Mutating a minibinder against a Lokiarchaeota GIY-YIG nuclease superfamily protein

Target sequence: MPLYYVYILKCENIKNGNVSLYTGSTQDLMKRFEQHRKGVGGAKYTRGKKLELVYFETHLTRSDVMKREYEIKSYTSSKKWEIVDEFQKKMEDSKSK

Starting binder, 83 residues: MKKKELLEKALDFAKSYSGEGEIIIKIFLIRVLKIAFSLPKKKRKKIAKEVKKFLEKYAEYNGLDKEKVRRTVRRIRRILKSD

Predicted starting complex, target first:
Amino acid sequence: MPLYYVYILKCENIKNGNVSLYTGSTQDLMKRFEQHRKGVGGAKYTRGKKLELVYFETHLTRSDVMKREYEIKSYTSSKKWEIVDEFQKKMEDSKSK
Amino acid sequence: MKKKELLEKALDFAKSYSGEGEIIIKIFLIRVLKIAFSLPKKKRKKIAKEVKKFLEKYAEYNGLDKEKVRRTVRRIRRILKSD
Repeated sequence: MPLYYVYILKCENIKNGNVSLYTGSTQDLMKRFEQHRKGVGGAKYTRGKKLELVYFETHLTRSDVMKREYEIKSYTSSKKWEIVDEFQKKMEDSKSK
Repeated sequence: MKKKELLEKALDFAKSYSGEGEIIIKIFLIRVLKIAFSLPKKKRKKIAKEVKKFLEKYAEYNGLDKEKVRRTVRRIRRILKSD
């Protein structure tokens, strides 16, 4: 039974230091992230950039993950950073105890 | 043991994970455990396969302690089979 992942990568252009967020979806998050890092598998937008996995969600169906991916892609940059920051804050809170 | 108590125990284990990669591993385990306990027991076994796939690839790609990851996978599998 495959799981479906929607994710956000923090992408840093190493030439000018500009930072952007990339949203995608996959059935194999770790394989897809490795493809991005190596610049293979159609990872055109992330090629040549320093990448960090900063957010993901797990879904049971392709329909649910595709709907969520579309929704996140429609967010402003500010809203995307808001969900990333909230995700990171939850991890800091659980780490404290 | 009630399903809710099993989930709480499983989440406590996930939150206690420490070491290299702990942030991603904790997030993944917490989310997957919540999903697994929303499913019938038979389907939870299939979730255990996804946990194995995720954690082993994460460890491979980031040079983490493979034996610690294997122990974590075994513990999650026992939790998902218990009730």

The target is a GIY-YIG nuclease superfamily protein from Candidatus Lokiarchaeota, possibly just one domain of it. The binder's second helix lies against the target strand carrying Phe56 and Thr58, and reaches Phe87 and Met91 on a target helix. Its third helix covers the target's N-terminus and the stretch from Asp28 to Glu34.

Every structure and binding outcome here is computed, and nothing has been measured. Each trial mutates the best binder so far, which I call the reference.

Trial 1 is Arg31Gln, in the second helix, where the arginine rests against the target's Phe87. The mutant is predicted to bind better. Gln31 lies along target residues Phe56, Glu57 and Thr58, hydrogen bonding to the backbone of Phe56 and Thr58 and to the Thr58 side chain. An amide can both donate and accept hydrogen bonds, which probably suits the exposed backbone of this strand. This becomes the reference.

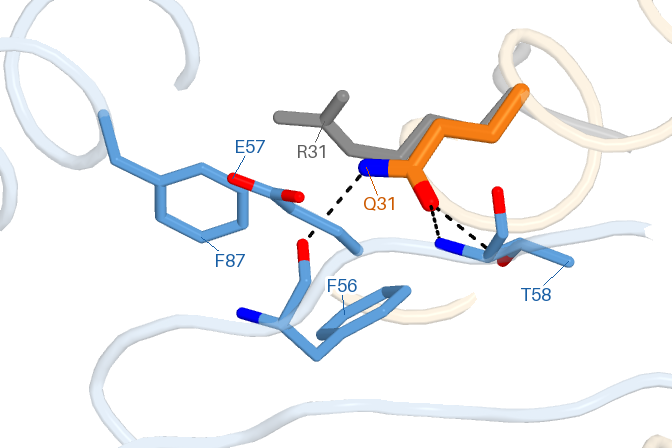
Arg31Gln near target Phe56, Glu57, Thr58 and Phe87, with the old side chain gray, the new one orange and target residues blue. Only one of the repeated predictions is pictured each time, with dashes for its possible hydrogen bonds; a bond that most other predictions lack is treated as absent in the text.

Trial 2 is Glu50Asp, shortening a third-helix side chain that touches the target's Met1, Pro2 and Leu3. The modelled interface is about as good as before. Asp50 gives up Met1 but hydrogen bonds to the Leu3 backbone, so loss and gain may cancel. The reference keeps Glu50.

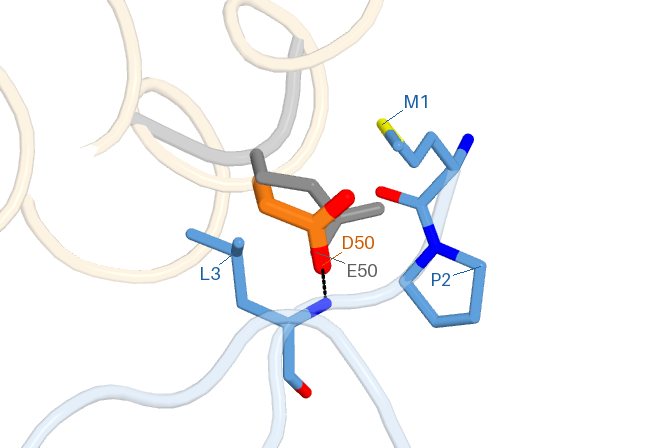
Glu50Asp beside target Met1, Pro2 and Leu3.

Trial 3 pairs Ile35Asp with Glu50Asp. Ile35, in the second helix, sits against the target's Thr58, His59 and Leu60, while Glu50 meets the N-terminus. Together they are expected to hurt badly. Of those partners, Asp35 retains only Leu60, and Asp50 only Pro2 and Leu3. The binder's Gln31 also loses its packing against target Phe56. Since Glu50Asp alone changes little, suspicion falls on the charge at 35 or on the combination. Neither is kept.

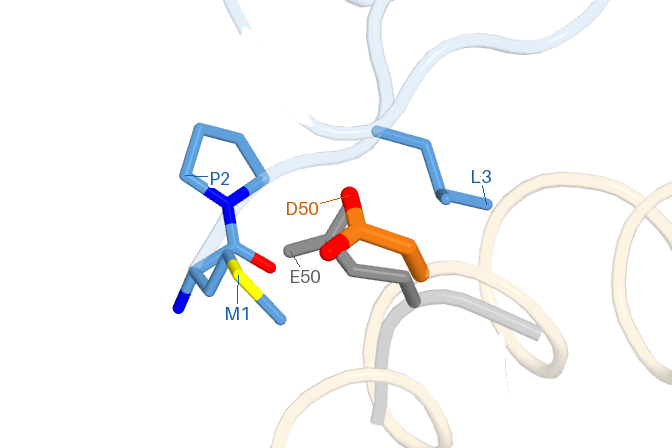
Glu50Asp, one of this trial's mutations, with target Met1, Pro2 and Leu3.

Trial 4 tries Leu39Val in the loop after the second helix, where the leucine contacts the target's Leu60. Predicted binding is essentially unchanged. Valine only grazes Leu60, suggesting that this contact contributes little, although a new hydrogen bond from binder Lys26 to the backbone of target Ser94 could be compensating. Leu39 stays.

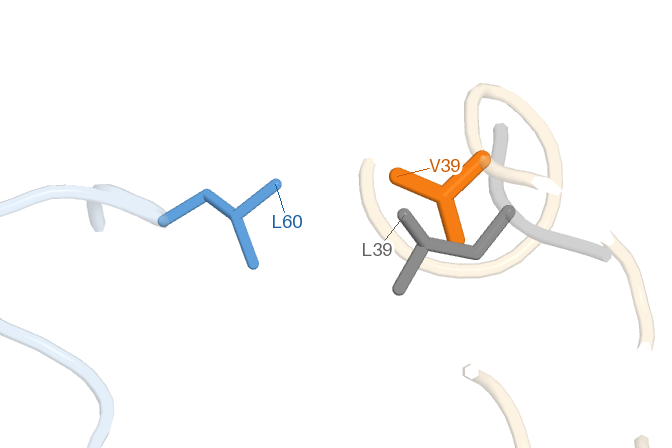
Leu39Val next to target Leu60.

Trial 5 takes Ile35Asp by itself, replacing the side chain that covers target Thr58, His59 and Leu60. This binder is less likely to bind, by the model. Asp35 again reaches only Leu60, and the binder's Gln31 loses its hydrogen bond to the Thr58 side chain. A short, charged residue probably covers this patch poorly and unsettles its neighbor one helical turn away. The penalty is smaller than in trial 3, so Glu50Asp may be less harmless once position 35 is weakened. The reference stands.

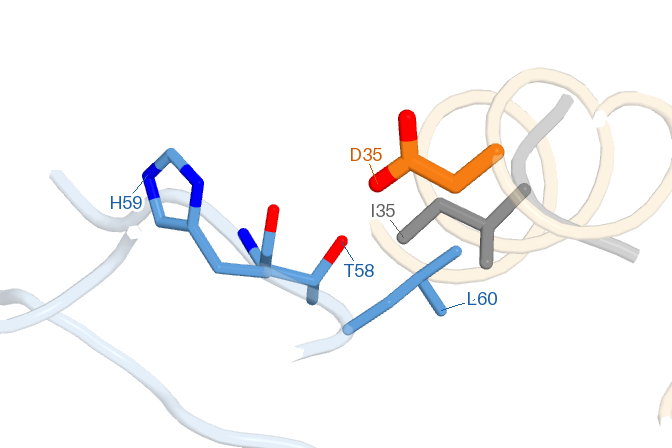
Ile35Asp with target Thr58, His59 and Leu60.

Trial 6 combines Phe28Asp and Glu50Asp. The binder's Phe28, in the second helix, lies against the target's Tyr5 and Phe56, and Glu50 against Met1, Pro2 and Leu3. The pair is computed to be strongly unfavorable. The binder can no longer be placed reliably, so there are no new contacts to interpret. Trading an aromatic ring for a carboxylate is the likelier cause, given that Glu50Asp is tolerated alone. Both are dropped.

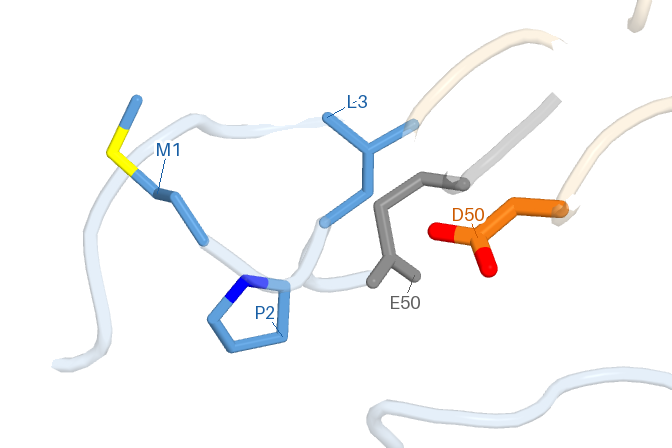
The Glu50Asp half of the pair, with target Met1, Pro2 and Leu3.

Trial 7 brings Ile24Met and Glu60Lys. Ile24, in the second helix, touches target Phe56, whereas Glu60, in the third, has no consistent partner on the target. The modelled interface improves. Met24 holds on to Phe56 and extends to the target's Leu53, while Lys60 still makes no stable contact. A longer, flexible hydrophobic side chain is a plausible explanation, but the charge reversal could act at a distance or on the binder's own helix, and neither mutation is tested alone. Both enter the reference.

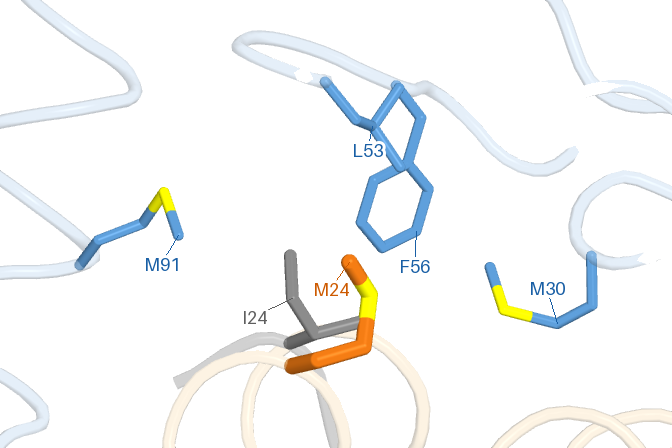
Ile24Met among target Met30, Leu53, Phe56 and Met91.

Trial 8 makes Glu22Gln and Leu39Phe. Glu22, in the second helix, hydrogen bonds to the backbone and side chain of target Ser96, and Leu39 leans on target Leu60. The result is predicted to bind much worse. Gln22 has no lasting contact, while Phe39 touches both Leu60 and Met1 of the target. Either the lost hydrogen bonds or an awkward fit of the larger ring could be responsible, and this trial cannot separate them. The reference is unchanged.

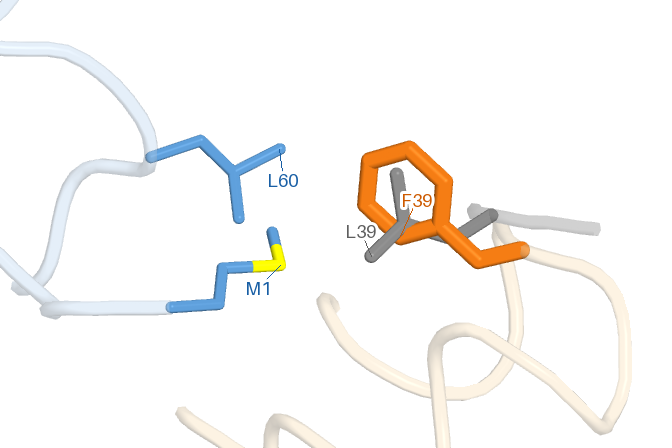
Leu39Phe with target Met1 and Leu60.

Trial 9 is Ile23Gly, removing a second-helix side chain that contacts the target's Met91 and Lys95. The mutation is expected to help. Gly23 only brushes target Met91, Ser94 and Lys95, and the neighboring binder residue Glu22 now settles against Lys95. Glycine usually destabilizes a helix and offers little packing, so the contacts do not really explain the gain. Perhaps removing bulk lets the two helices sit more comfortably together. Gly23 is carried forward.

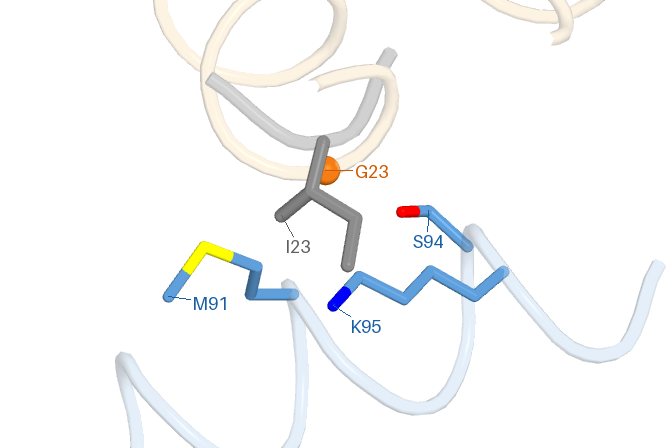
Ile23Gly facing target Met91, Ser94 and Lys95.

Trial 10 reverses a charge in the first helix with Lys15Glu, where the lysine has no regular contact with the target. By the model, the binder is about as likely to bind as before. Glu15 finds no partner either, as expected for a position away from the interface. The reference retains Lys15.

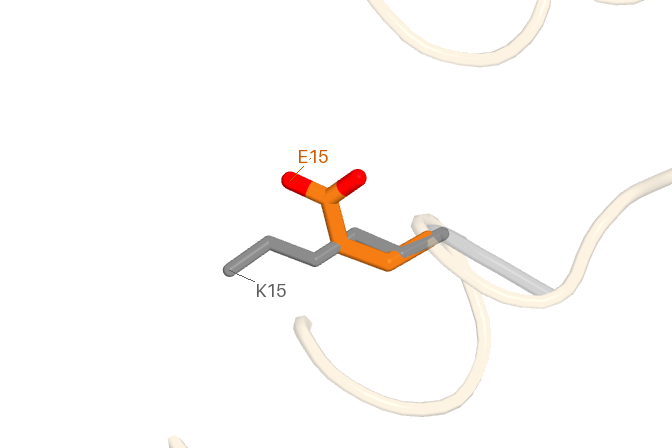
Lys15Glu, with no target residue near enough to be drawn.

Trial 11 joins Lys15Glu to Phe28Asp, changing both that remote lysine and the ring that meets target Tyr5 and Phe56. The modelled interface deteriorates sharply, and no dependable bound arrangement emerges. Lys15Glu makes no real difference alone, which points to the loss of Phe28. The pair is discarded.

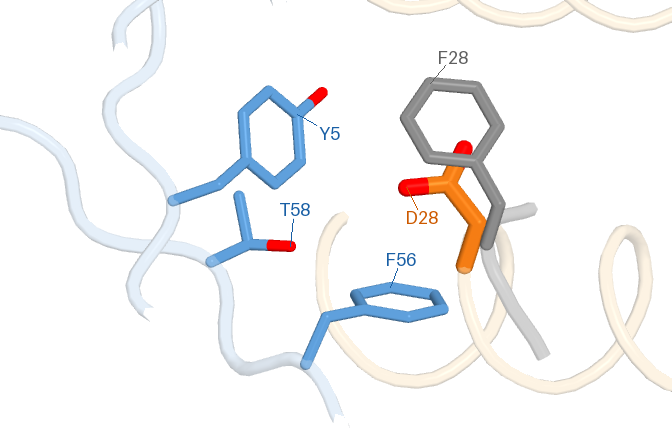
Phe28Asp with target Tyr5, Phe56 and Thr58.

Trial 12 tests Glu22Gln alone. In the current reference, Glu22 lies against the target's Lys95. The swap is computed to be roughly neutral. Gln22 keeps that contact and hydrogen bonds to the backbone of target Ser94 and Lys95, perhaps making up for the lost charge. This shifts suspicion for trial 8 toward Leu39Phe, though only tentatively, because Gly23 has arrived since then and Glu22 has different contacts. Glu22 remains.

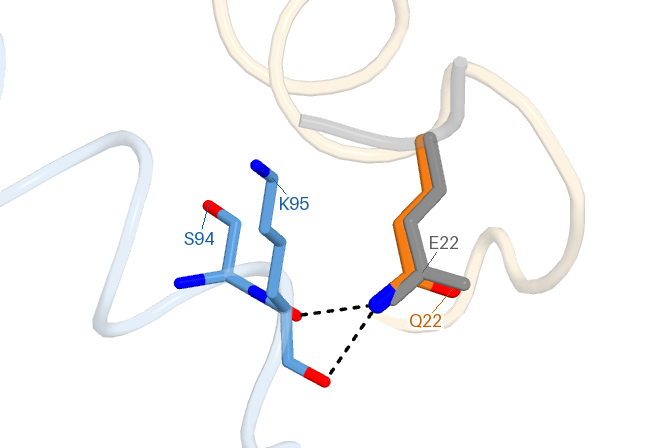
Glu22Gln beside target Ser94 and Lys95.

Trial 13 is Gln31Phe, replacing the amide that packs against and hydrogen bonds to target Phe56 and Thr58. This binder is far less likely to bind, by the model. Phe31 touches only the target's Glu57, the hydrogen bonds are gone, and binder Ile35 loses target His59. Both arginine and phenylalanine fare worse here than glutamine, so the position seems to need a moderately sized side chain that can pair with the strand backbone. Gln31 stays.

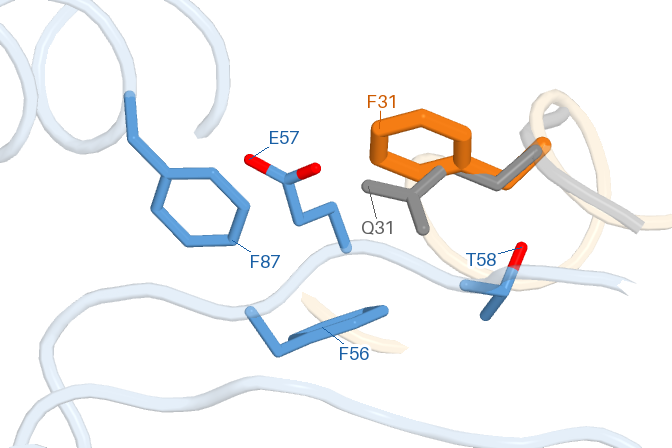
Gln31Phe near target Phe56, Glu57, Thr58 and Phe87.

Trial 14 couples Phe28Asp with Ile47Leu. Phe28 contacts the target's Tyr5 and Phe56, and Ile47, in the third helix, contacts Met1 and Leu3. Predicted binding is much worse, and the binder's position on the target becomes uncertain. Phe28Asp has accompanied this behavior before, so little can be concluded about the conservative change at 47. Neither is adopted.

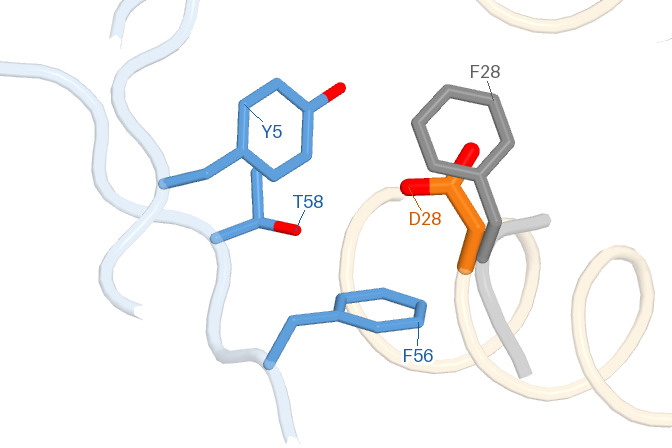
The Phe28Asp mutation of this pair, with target Tyr5, Phe56 and Thr58.

Trial 15 makes Met24Leu and Val32Ile, both in the second helix. Met24 spans the target's Leu53 and Phe56, while Val32 is only lightly in touch with Leu3 and Thr58. These mutations are expected to hurt. Ile32 packs against Leu3, but Leu24 reaches only Phe56, as the original isoleucine did. That fits the idea that methionine's reach to Leu53 matters, although crowding by Ile32 cannot be excluded. The reference holds.

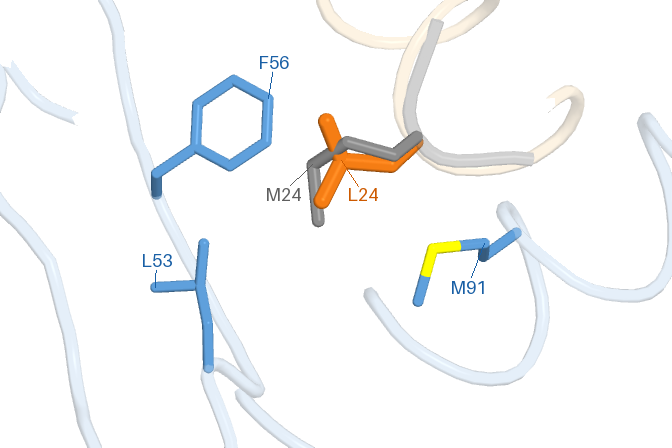
Met24Leu with target Leu53, Phe56 and Met91.

Trial 16 applies Phe28Asp alone, taking the ring away from target Tyr5 and Phe56. It is computed to be highly unfavorable, again leaving no trustworthy placement of the binder. This mutation is therefore enough to account for the outcomes of trials 6, 11 and 14. Most likely the aromatic packing anchors the interface, and a carboxylate is costly to bury in its place. Phe28 is retained.

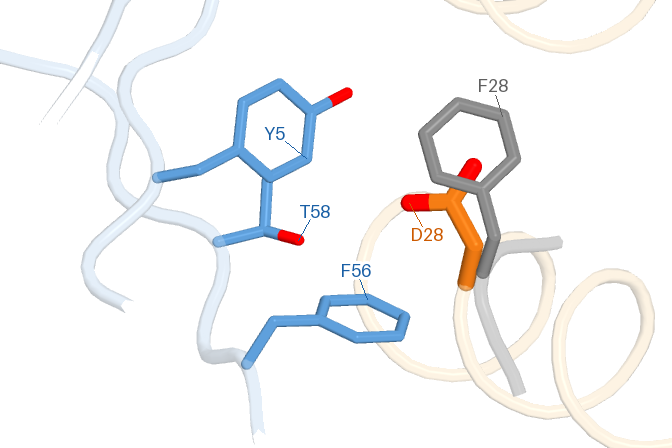
Phe28Asp on its own, with target Tyr5, Phe56 and Thr58.

The best design overall is the reference from trial 9, carrying Ile23Gly, Ile24Met, Arg31Gln and Glu60Lys. It is predicted to bind far better than the starting binder, and its interface is modelled with confidence.

Final sequence: MKKKELLEKALDFAKSYSGEGEGMIKIFLIQVLKIAFSLPKKKRKKIAKEVKKFLEKYAKYNGLDKEKVRRTVRRIRRILKSD

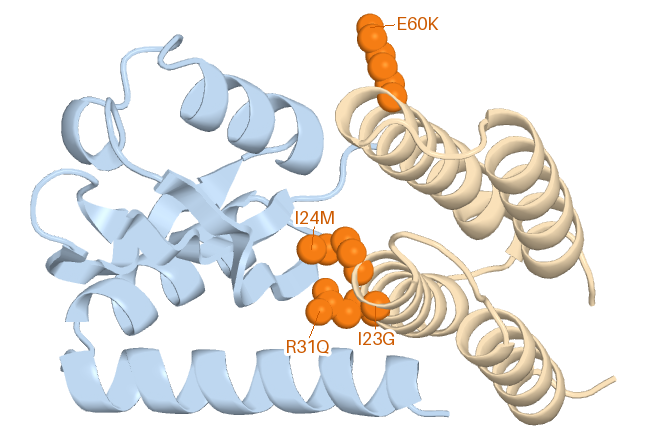
The final complex, with the target pale blue, the binder pale orange and side chains that differ from the start as orange spheres.

For this target, the predictions favor an aromatic ring at binder position 28 against Tyr5 and Phe56, an amide at 31 to hydrogen bond with Phe56 and Thr58, and a hydrophobic side chain at 35 over Thr58, His59 and Leu60. They prefer glycine to isoleucine at 23 and, less certainly, methionine at 24 reaching Leu53. The binder's Ile27, Phe54, Lys57, Tyr58 and Tyr61 also form part of the modelled interface, with Lys57 making a salt bridge to target Asp28, but none is varied here.

Taken singly, glutamine at binder position 22, valine at 39, aspartate at 50 and glutamate at 15 are predicted to be tolerated without gain. The predictions argue against aspartate at 28 or 35, against phenylalanine or arginine at 31, and possibly against a bulky ring at 39.